How does a helical binder grip a patch that is greasy in the middle and charged at the edges? That is the problem at this site on a hemerythrin domain-containing protein from a Deltaproteobacteria bacterium, where burying nonpolar side chains must be reconciled with finding partners for the charges. None of these binders has been made or assayed, so all structures and binding effects are predictions.

Target: MTIFELLARKHGEIDALFHQTHDALAASPDQARTWFDLLSANLIACMRAENAVVYPRFAHLAGLEDEVIQAIREHDRIEQAVNHLRLVPLTQDAWQGALTRLQVMVTNHVETEDWILFPVACLRLSTAEATKIGEEFAAYEPIAASVASPSITYDMEARCDLEWRAPAPTRFETAPPTVLIEHAA

Starting binder: MDDDDDIVELLKELWELALELLRQRGRSSDDRSDEDDRAVIDLLKIIYRILRRYRRRRRRRRRR

The two are predicted to dock like this:
Amino acid sequence: MTIFELLARKHGEIDALFHQTHDALAASPDQARTWFDLLSANLIACMRAENAVVYPRFAHLAGLEDEVIQAIREHDRIEQAVNHLRLVPLTQDAWQGALTRLQVMVTNHVETEDWILFPVACLRLSTAEATKIGEEFAAYEPIAASVASPSITYDMEARCDLEWRAPAPTRFETAPPTVLIEHAA
Amino acid sequence: MDDDDDIVELLKELWELALELLRQRGRSSDDRSDEDDRAVIDLLKIIYRILRRYRRRRRRRRRR
Repeated sequence: MTIFELLARKHGEIDALFHQTHDALAASPDQARTWFDLLSANLIACMRAENAVVYPRFAHLAGLEDEVIQAIREHDRIEQAVNHLRLVPLTQDAWQGALTRLQVMVTNHVETEDWILFPVACLRLSTAEATKIGEEFAAYEPIAASVASPSITYDMEARCDLEWRAPAPTRFETAPPTVLIEHAA
Repeated sequence: MDDDDDIVELLKELWELALELLRQRGRSSDDRSDEDDRAVIDLLKIIYRILRRYRRRRRRRRRR
């Protein structure tokens, strides 16, 4: 599995965890804590693995150094926002607003990756190179691998504000195509 | 019926064409210009920014 297929899956799982956390908050604040802890663990693990394994390889590809620098800065801001939410009581009215702002930050970051950074990186890597990066990513992110369970399965079109996902057919018009490495190996 | 849907589709086609241009530059000789690649990447960013604005307009109109 290439790094691009792995990251597309991880981004979908993180988006689903945002929706689960919002749904839980509307129904039961205690359940919302559980979902938020899972969301934050997966989000931070993914970002740290990208920083350690993925972005160093992308930074050397032609034209991408500045995009990688910006992506790392966005990871820092997202981690700070996650840590802030860990300290705010879920019973405060402001908590739902802060979660929504975190979701917007993550969505904008992921869309920049899906529409800009990853398509360009995909053009600059062979299938063999992208597969090797994917193997290293999966070895680095053991916690997120255990959370990648299919038990988090949702109708993404009905509940997701992230429109960059796979070409699922229906009324969605703004998603980028799923970028796969087309270099015949 | 919706002109925004037509514009969104054209912008997605433009995004695909810009990406193909960048792909063909990567297949040329070793003398690639980072400045030219940078310009195409900047174009991708502009296309995405415009696409994002049309998505916001569609959501507001659906609420009405």

The binder's two helices face target Trp115, Ile116, Pro119, Val120 and Leu123, which are flanked by Glu67, Glu111 and Arg124. Each trial mutates the reference, the best design so far.

## Trial 1

Binder Arg38 forms a salt bridge with target Glu67, and Leu44 grazes target Ile116 and Val120. What do R38E and L44A do?

The design scores below the reference. The new Glu38 sits near target Asp66, and Ala44 only brushes target Ile116. Trading attraction for repulsion is a likely cost, though the smaller alanine may contribute.

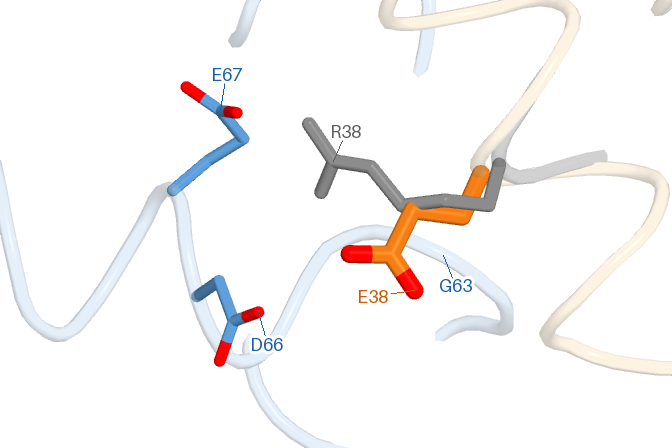
R38E near target Gly63, Asp66 and Glu67, with old side chains gray, new ones orange and target residues blue. Here and below, any dashes link polar atoms that lie close in one sampled model; the text goes by what most predictions agree on, which may be fewer bonds.

## Trial 2

Binder Leu22 lies against target Val120, Leu123 and Arg124, its backbone hydrogen-bonding to the last, while Arg23 touches target Leu123. How do L22Y and R23V fare?

The modelled interaction gets weaker. Both new residues touch target Leu123, but position 22 loses its other partners, suggesting that tyrosine fits less well than leucine.

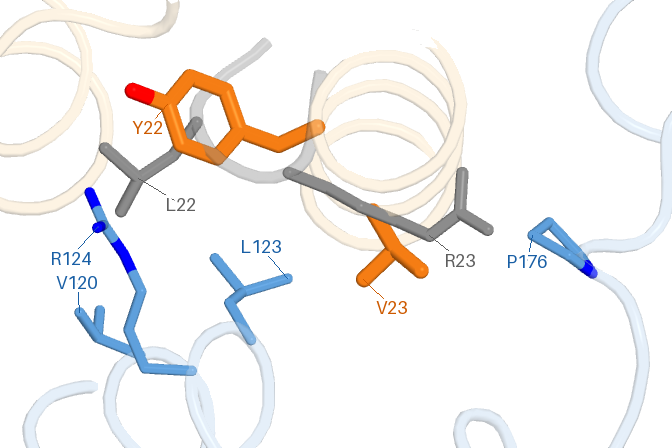
L22Y and R23V with target Val120, Leu123, Arg124 and Pro176.

## Trial 3

Binder Lys12 has no lasting contact, Gly26 skims target Arg124, and Asp34 skims target Ala62. What follows from K12E, G26D and D34R?

The predicted effect is positive, and all three mutations enter the reference. Asp26 forms a salt bridge with target Arg124, Glu12 brushes target Trp115, and Arg34 finds no partner. As the binder resettles, its Arg56 replaces Arg55 opposite target Glu111 and hydrogen-bonds to target Asn108. The new polar contacts may help, but no single mutation can be credited.

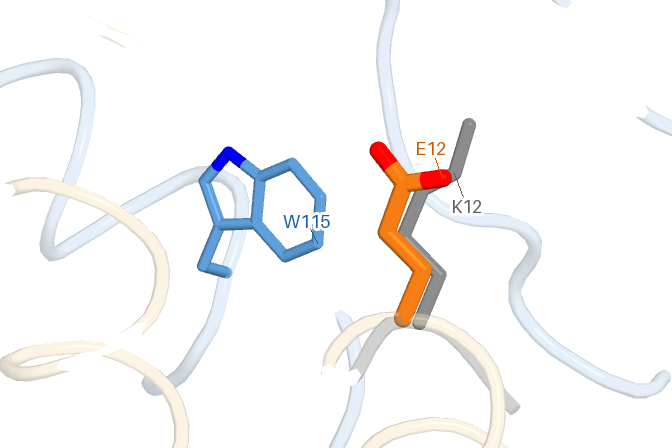
K12E beside target Trp115, with the old binder overlaid on the new pose.

## Trial 4

Binder Leu44 lightly touches target Ile116 and Val120, while Glu16 and Arg62 have no regular partners. Where do E16Q, L44F and R62K lead?

The variant scores far below the reference. Phe44 presses against both of leucine's neighbours, Gln16 and Lys62 stay unengaged, and binder Arg56 loses its salt bridge. The rigid ring may wedge the binder out of position.

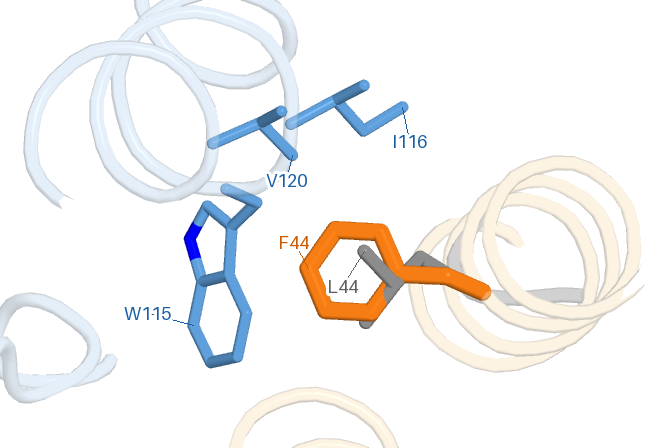
L44F with target Trp115, Ile116 and Val120.

## Trial 5

Binder Glu20 is unpaired, Asp26 pairs with target Arg124, and Tyr48 rests on target Trp115 and Glu111, hydrogen-bonding to the latter. What comes of E20A, D26H and Y48H?

The score is essentially unchanged, and the reference stays. Ala20 remains free, His26 leans on target Arg124, and His48 keeps tyrosine's neighbours without the hydrogen bond. Neither lost polar interaction looks essential, although a new bridge from binder Arg52 to target Glu111 may compensate.

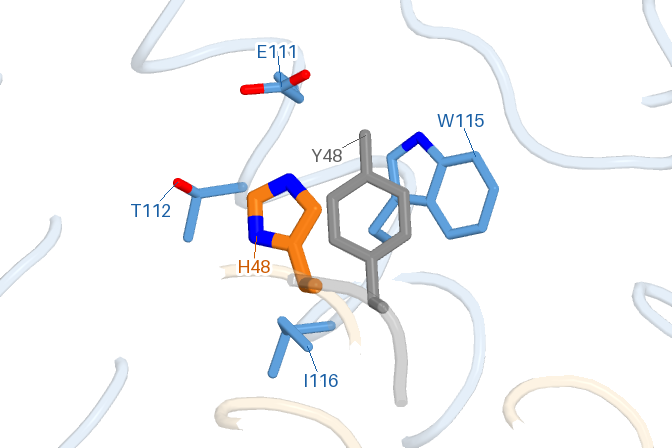
Y48H with target Glu111, Thr112, Trp115 and Ile116.

## Trial 6

Binder Leu44 sits loosely by target Ile116 and Val120, and Arg63 has no stable contact. What is the effect of L44Y and R63H?

The modelled interaction gets much weaker. His63 stays free, while Tyr44 contacts target Trp115, Ile116 and Val120 and hydrogen-bonds to the Trp115 backbone. Binder Trp15 loses its own bond to that backbone, and both it and Leu19 leave target Pro119. A ring at 44 seems to gain contacts by unseating others.

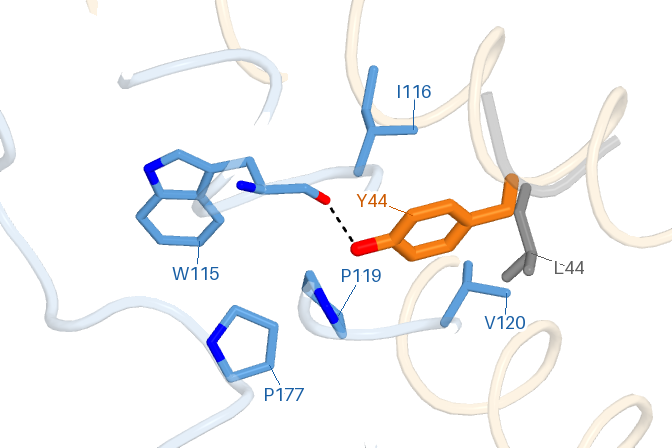
L44Y with target Trp115, Ile116, Pro119, Val120 and Pro177.

## Trial 7

Binder Tyr48 engages target Glu111 and Trp115, Arg59 grazes target Thr170, and Arg62 is unpaired. How do Y48L, R59A and R62A compare?

This design is inferior by the score. Leu48 touches target Glu111, Thr112, Trp115 and Ile116, the alanines make no lasting contact, and binder Arg56 loses both partners. A flat ring may suit position 48 better than a branched chain, though the lost arginines could also matter.

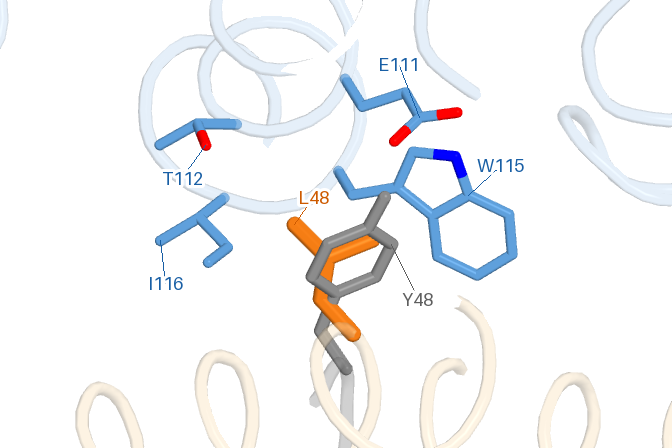
Y48L with target Glu111, Thr112, Trp115 and Ile116.

## Trial 8

Binder Leu19 covers target Pro119 and Leu123, and Arg23 also meets that leucine. What happens with L19F and R23V?

The predicted effect is neutral, so neither is kept. Both retain the old contacts, and Phe19 adds target Val179. Nonpolar contact seems sufficient at 23, which points to Tyr22 as the likelier problem in trial 2.

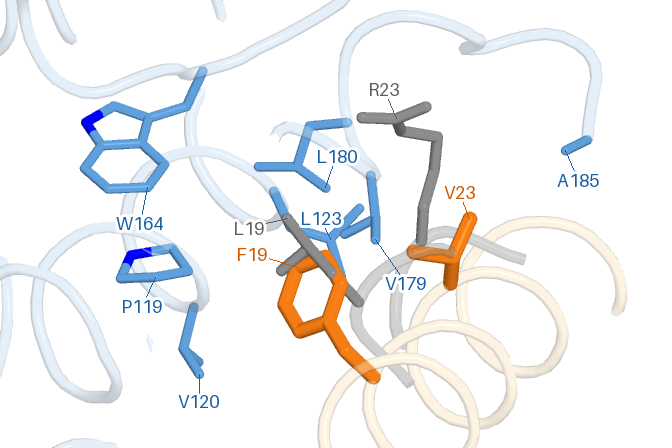
L19F and R23V with target residues including Pro119, Leu123 and Val179.

## Trial 9

Binder Tyr48 lies on target Trp115 and hydrogen-bonds to Glu111, while Arg59 skims target Thr170. How does the design respond to Y48R and R59Y?

The predicted effect is strongly negative. Yet Arg48 forms a salt bridge with target Glu111, hydrogen-bonds to Thr112 and touches Trp115 and Ile116. Binder Tyr59 is unengaged, and Arg56 loses both partners. Placing a charge against nonpolar surface may cost more than the bridge returns.

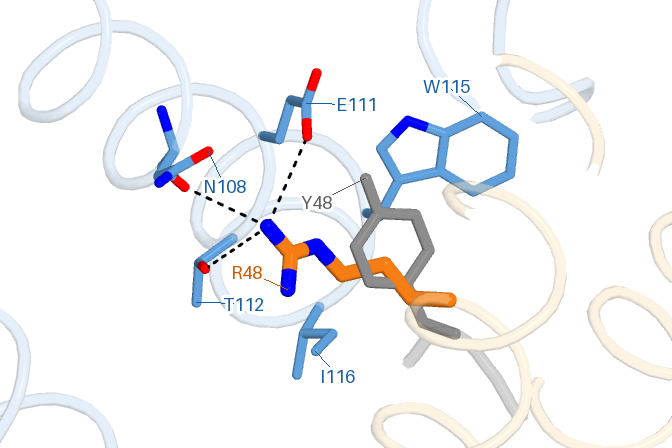
Y48R with target Asn108, Glu111, Thr112, Trp115 and Ile116.

## Trial 10

Binder Glu20 has no partner, whereas Arg56 bonds to target Asn108 and Glu111. What do E20W and R56Y bring?

The result scores below the reference. Trp20 reaches target Phe172 and Pro176, but Tyr56 holds nothing. The peripheral packing probably fails to repay the loss of arginine's polar contacts.

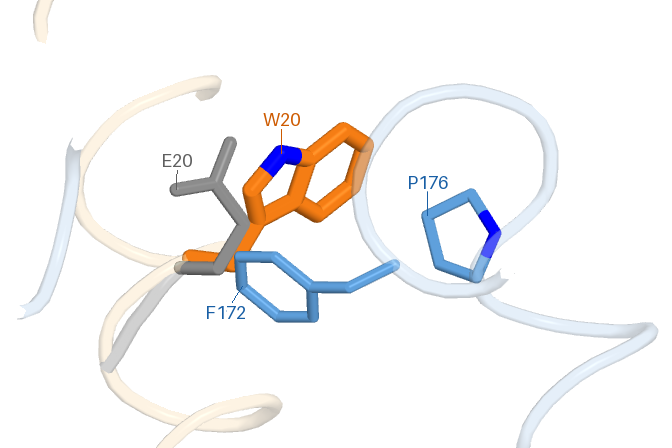
E20W with target Phe172 and Pro176.

## Trial 11

Binder Leu19 rests against target Pro119 and Leu123, and Arg59 is just within reach of target Thr170. What about L19F with R59A?

The modelled interaction is about as strong as before, and the reference stands. Phe19 keeps both partners, and Ala59 meets target Asp161. Either hydrophobic residue appears to serve at 19.

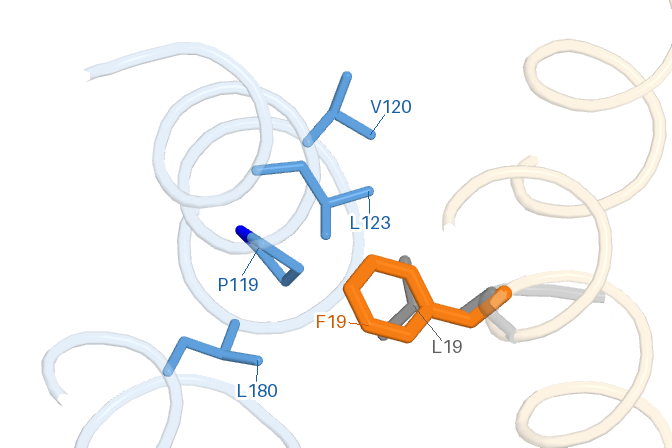
L19F with target Pro119, Val120, Leu123 and Leu180.

## Trial 12

Binder Asp26 pairs with target Arg124, Arg55 leans on target Trp115, and Arg59 grazes target Thr170. How do D26W, R55V and R59H turn out?

The design scores level with the reference and is not adopted. Trp26 spreads over target Ala62, Val120, Leu123 and Arg124, His59 meets target His183, and Val55 is out of contact. Added packing may offset the salt bridges that binder positions 26 and 37 lose.

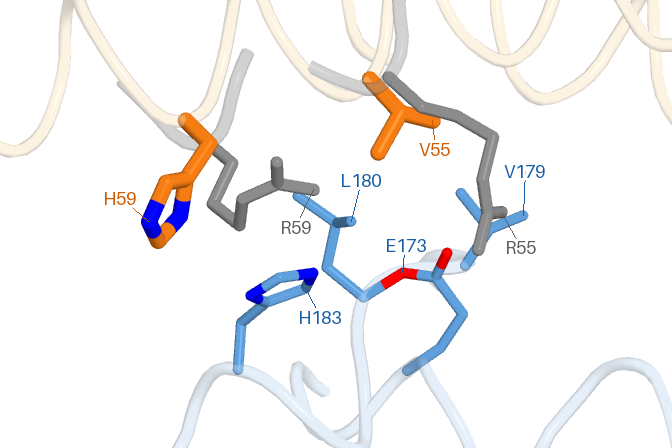
R59H and R55V with target Glu173, Val179, Leu180 and His183.

## Trial 13

Binder Arg55 touches target Trp115, while Glu9 and Arg62 lack lasting contacts. What results from E9V, R55N and R62F?

The predicted effect is negative. None of the new residues engages the target, and binder Arg56 lets go of target Asn108 and Glu111. Since Val55 also lost its contact without an overall penalty, the Arg56 change is the likelier explanation.

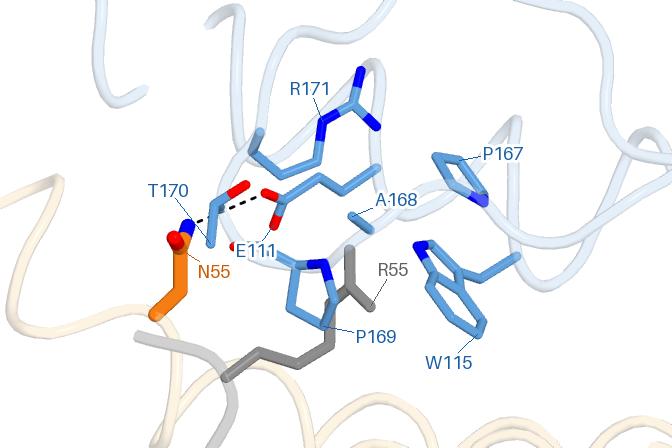
R55N with target residues including Glu111, Trp115 and Thr170.

## Trial 14

Binder Glu12, Tyr48 and Arg55 all border target Trp115, and Tyr48 also bonds to target Glu111. What do E12R, Y48R and R55P do together?

The variant is far inferior by the score. Arg12 and Pro55 lose contact, while Arg48 touches target Thr112, Trp115 and Ile116, hydrogen-bonding to the threonine but forming no salt bridge. An unpaired charge and a helix-disrupting proline are both plausible causes.

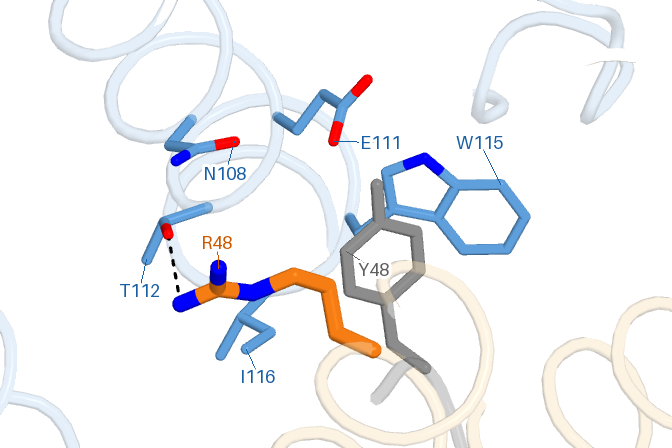
Y48R with target Asn108, Glu111, Thr112, Trp115 and Ile116.

## Trial 15

Binder Asp37 forms a salt bridge with target Arg124, and Tyr48 contacts target Glu111 and Trp115. Where do D37S and Y48W leave the design?

The modelled interaction gets stronger, making this the new reference. Ser37 only brushes target Arg124, and Trp48 covers target Glu111, Trp115 and Ile116 without tyrosine's hydrogen bond. The broader ring plausibly buries more nonpolar surface, though the two mutations are not separated.

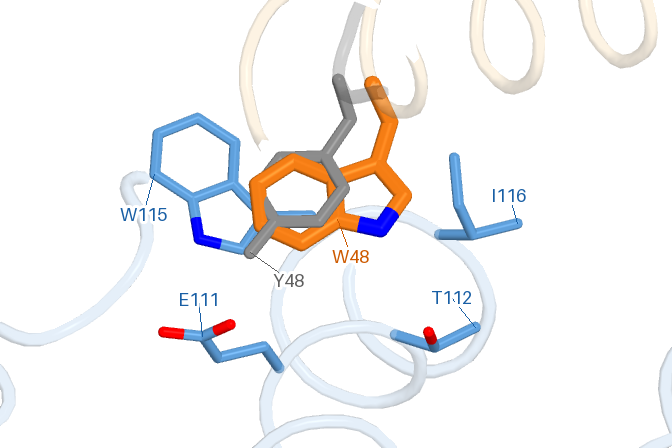
Y48W with target Glu111, Thr112, Trp115 and Ile116.

## Trial 16

Binder Arg23 touches target Leu123, Ile41 touches target Val120, and Arg55 skims target Glu111 and Trp115. What changes with R23K, I41L and R55Q?

The score hardly moves, so the reference remains. Lys23 and Leu41 keep the same partners, and Gln55 still grazes target Trp115. Similar side chains seem to do similar jobs here.

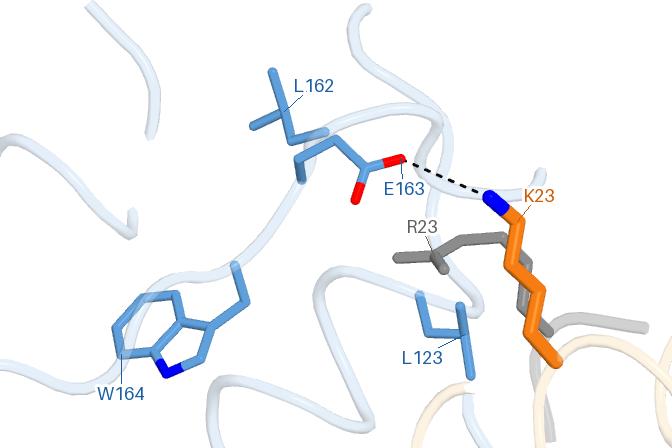
R23K with target Leu123, Leu162, Glu163 and Trp164.

## What this target wants

The best design comes from trial 15. It carries K12E, G26D, D34R, D37S and Y48W, scores above the start and has a confidently predicted interface.

Final binder: MDDDDDIVELLEELWELALELLRQRDRSSDDRSREDSRAVIDLLKIIWRILRRYRRRRRRRRRR

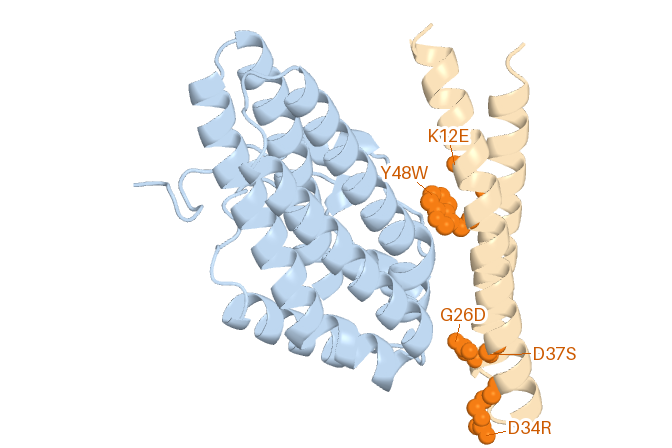
The final complex, with the target pale blue, the binder pale orange and side chains changed from the start as orange spheres.

The predictions favor a nonpolar core around target Trp115 through Leu123. Binder Trp15, never mutated, covers target Trp115 and Pro119 and hydrogen-bonds to the Trp115 backbone, with binder Leu51 also meeting that tryptophan. Binder position 48 suits an aromatic ring, with tryptophan in the best design. Position 19 accepts leucine or phenylalanine, position 41 accepts isoleucine or leucine, and leucine fares best at 22 and 44.

At the rim, the predictions favor binder Arg38 and Lys45 facing target Glu67, and binder Arg56 reaching target Asn108. In the final model, binder Asp26, Glu16 and Arg59 pair with target Arg124, Arg165 and Glu111 respectively, though positions 26 and 59 tolerate substitution.

The choices to avoid, each seen only alongside other mutations, are an acid at binder position 38, tyrosine at 22 or 56, an aromatic ring at 44, arginine at 48 and proline at 55. Extra contacts alone do not ensure stronger predicted binding, especially when they displace existing ones.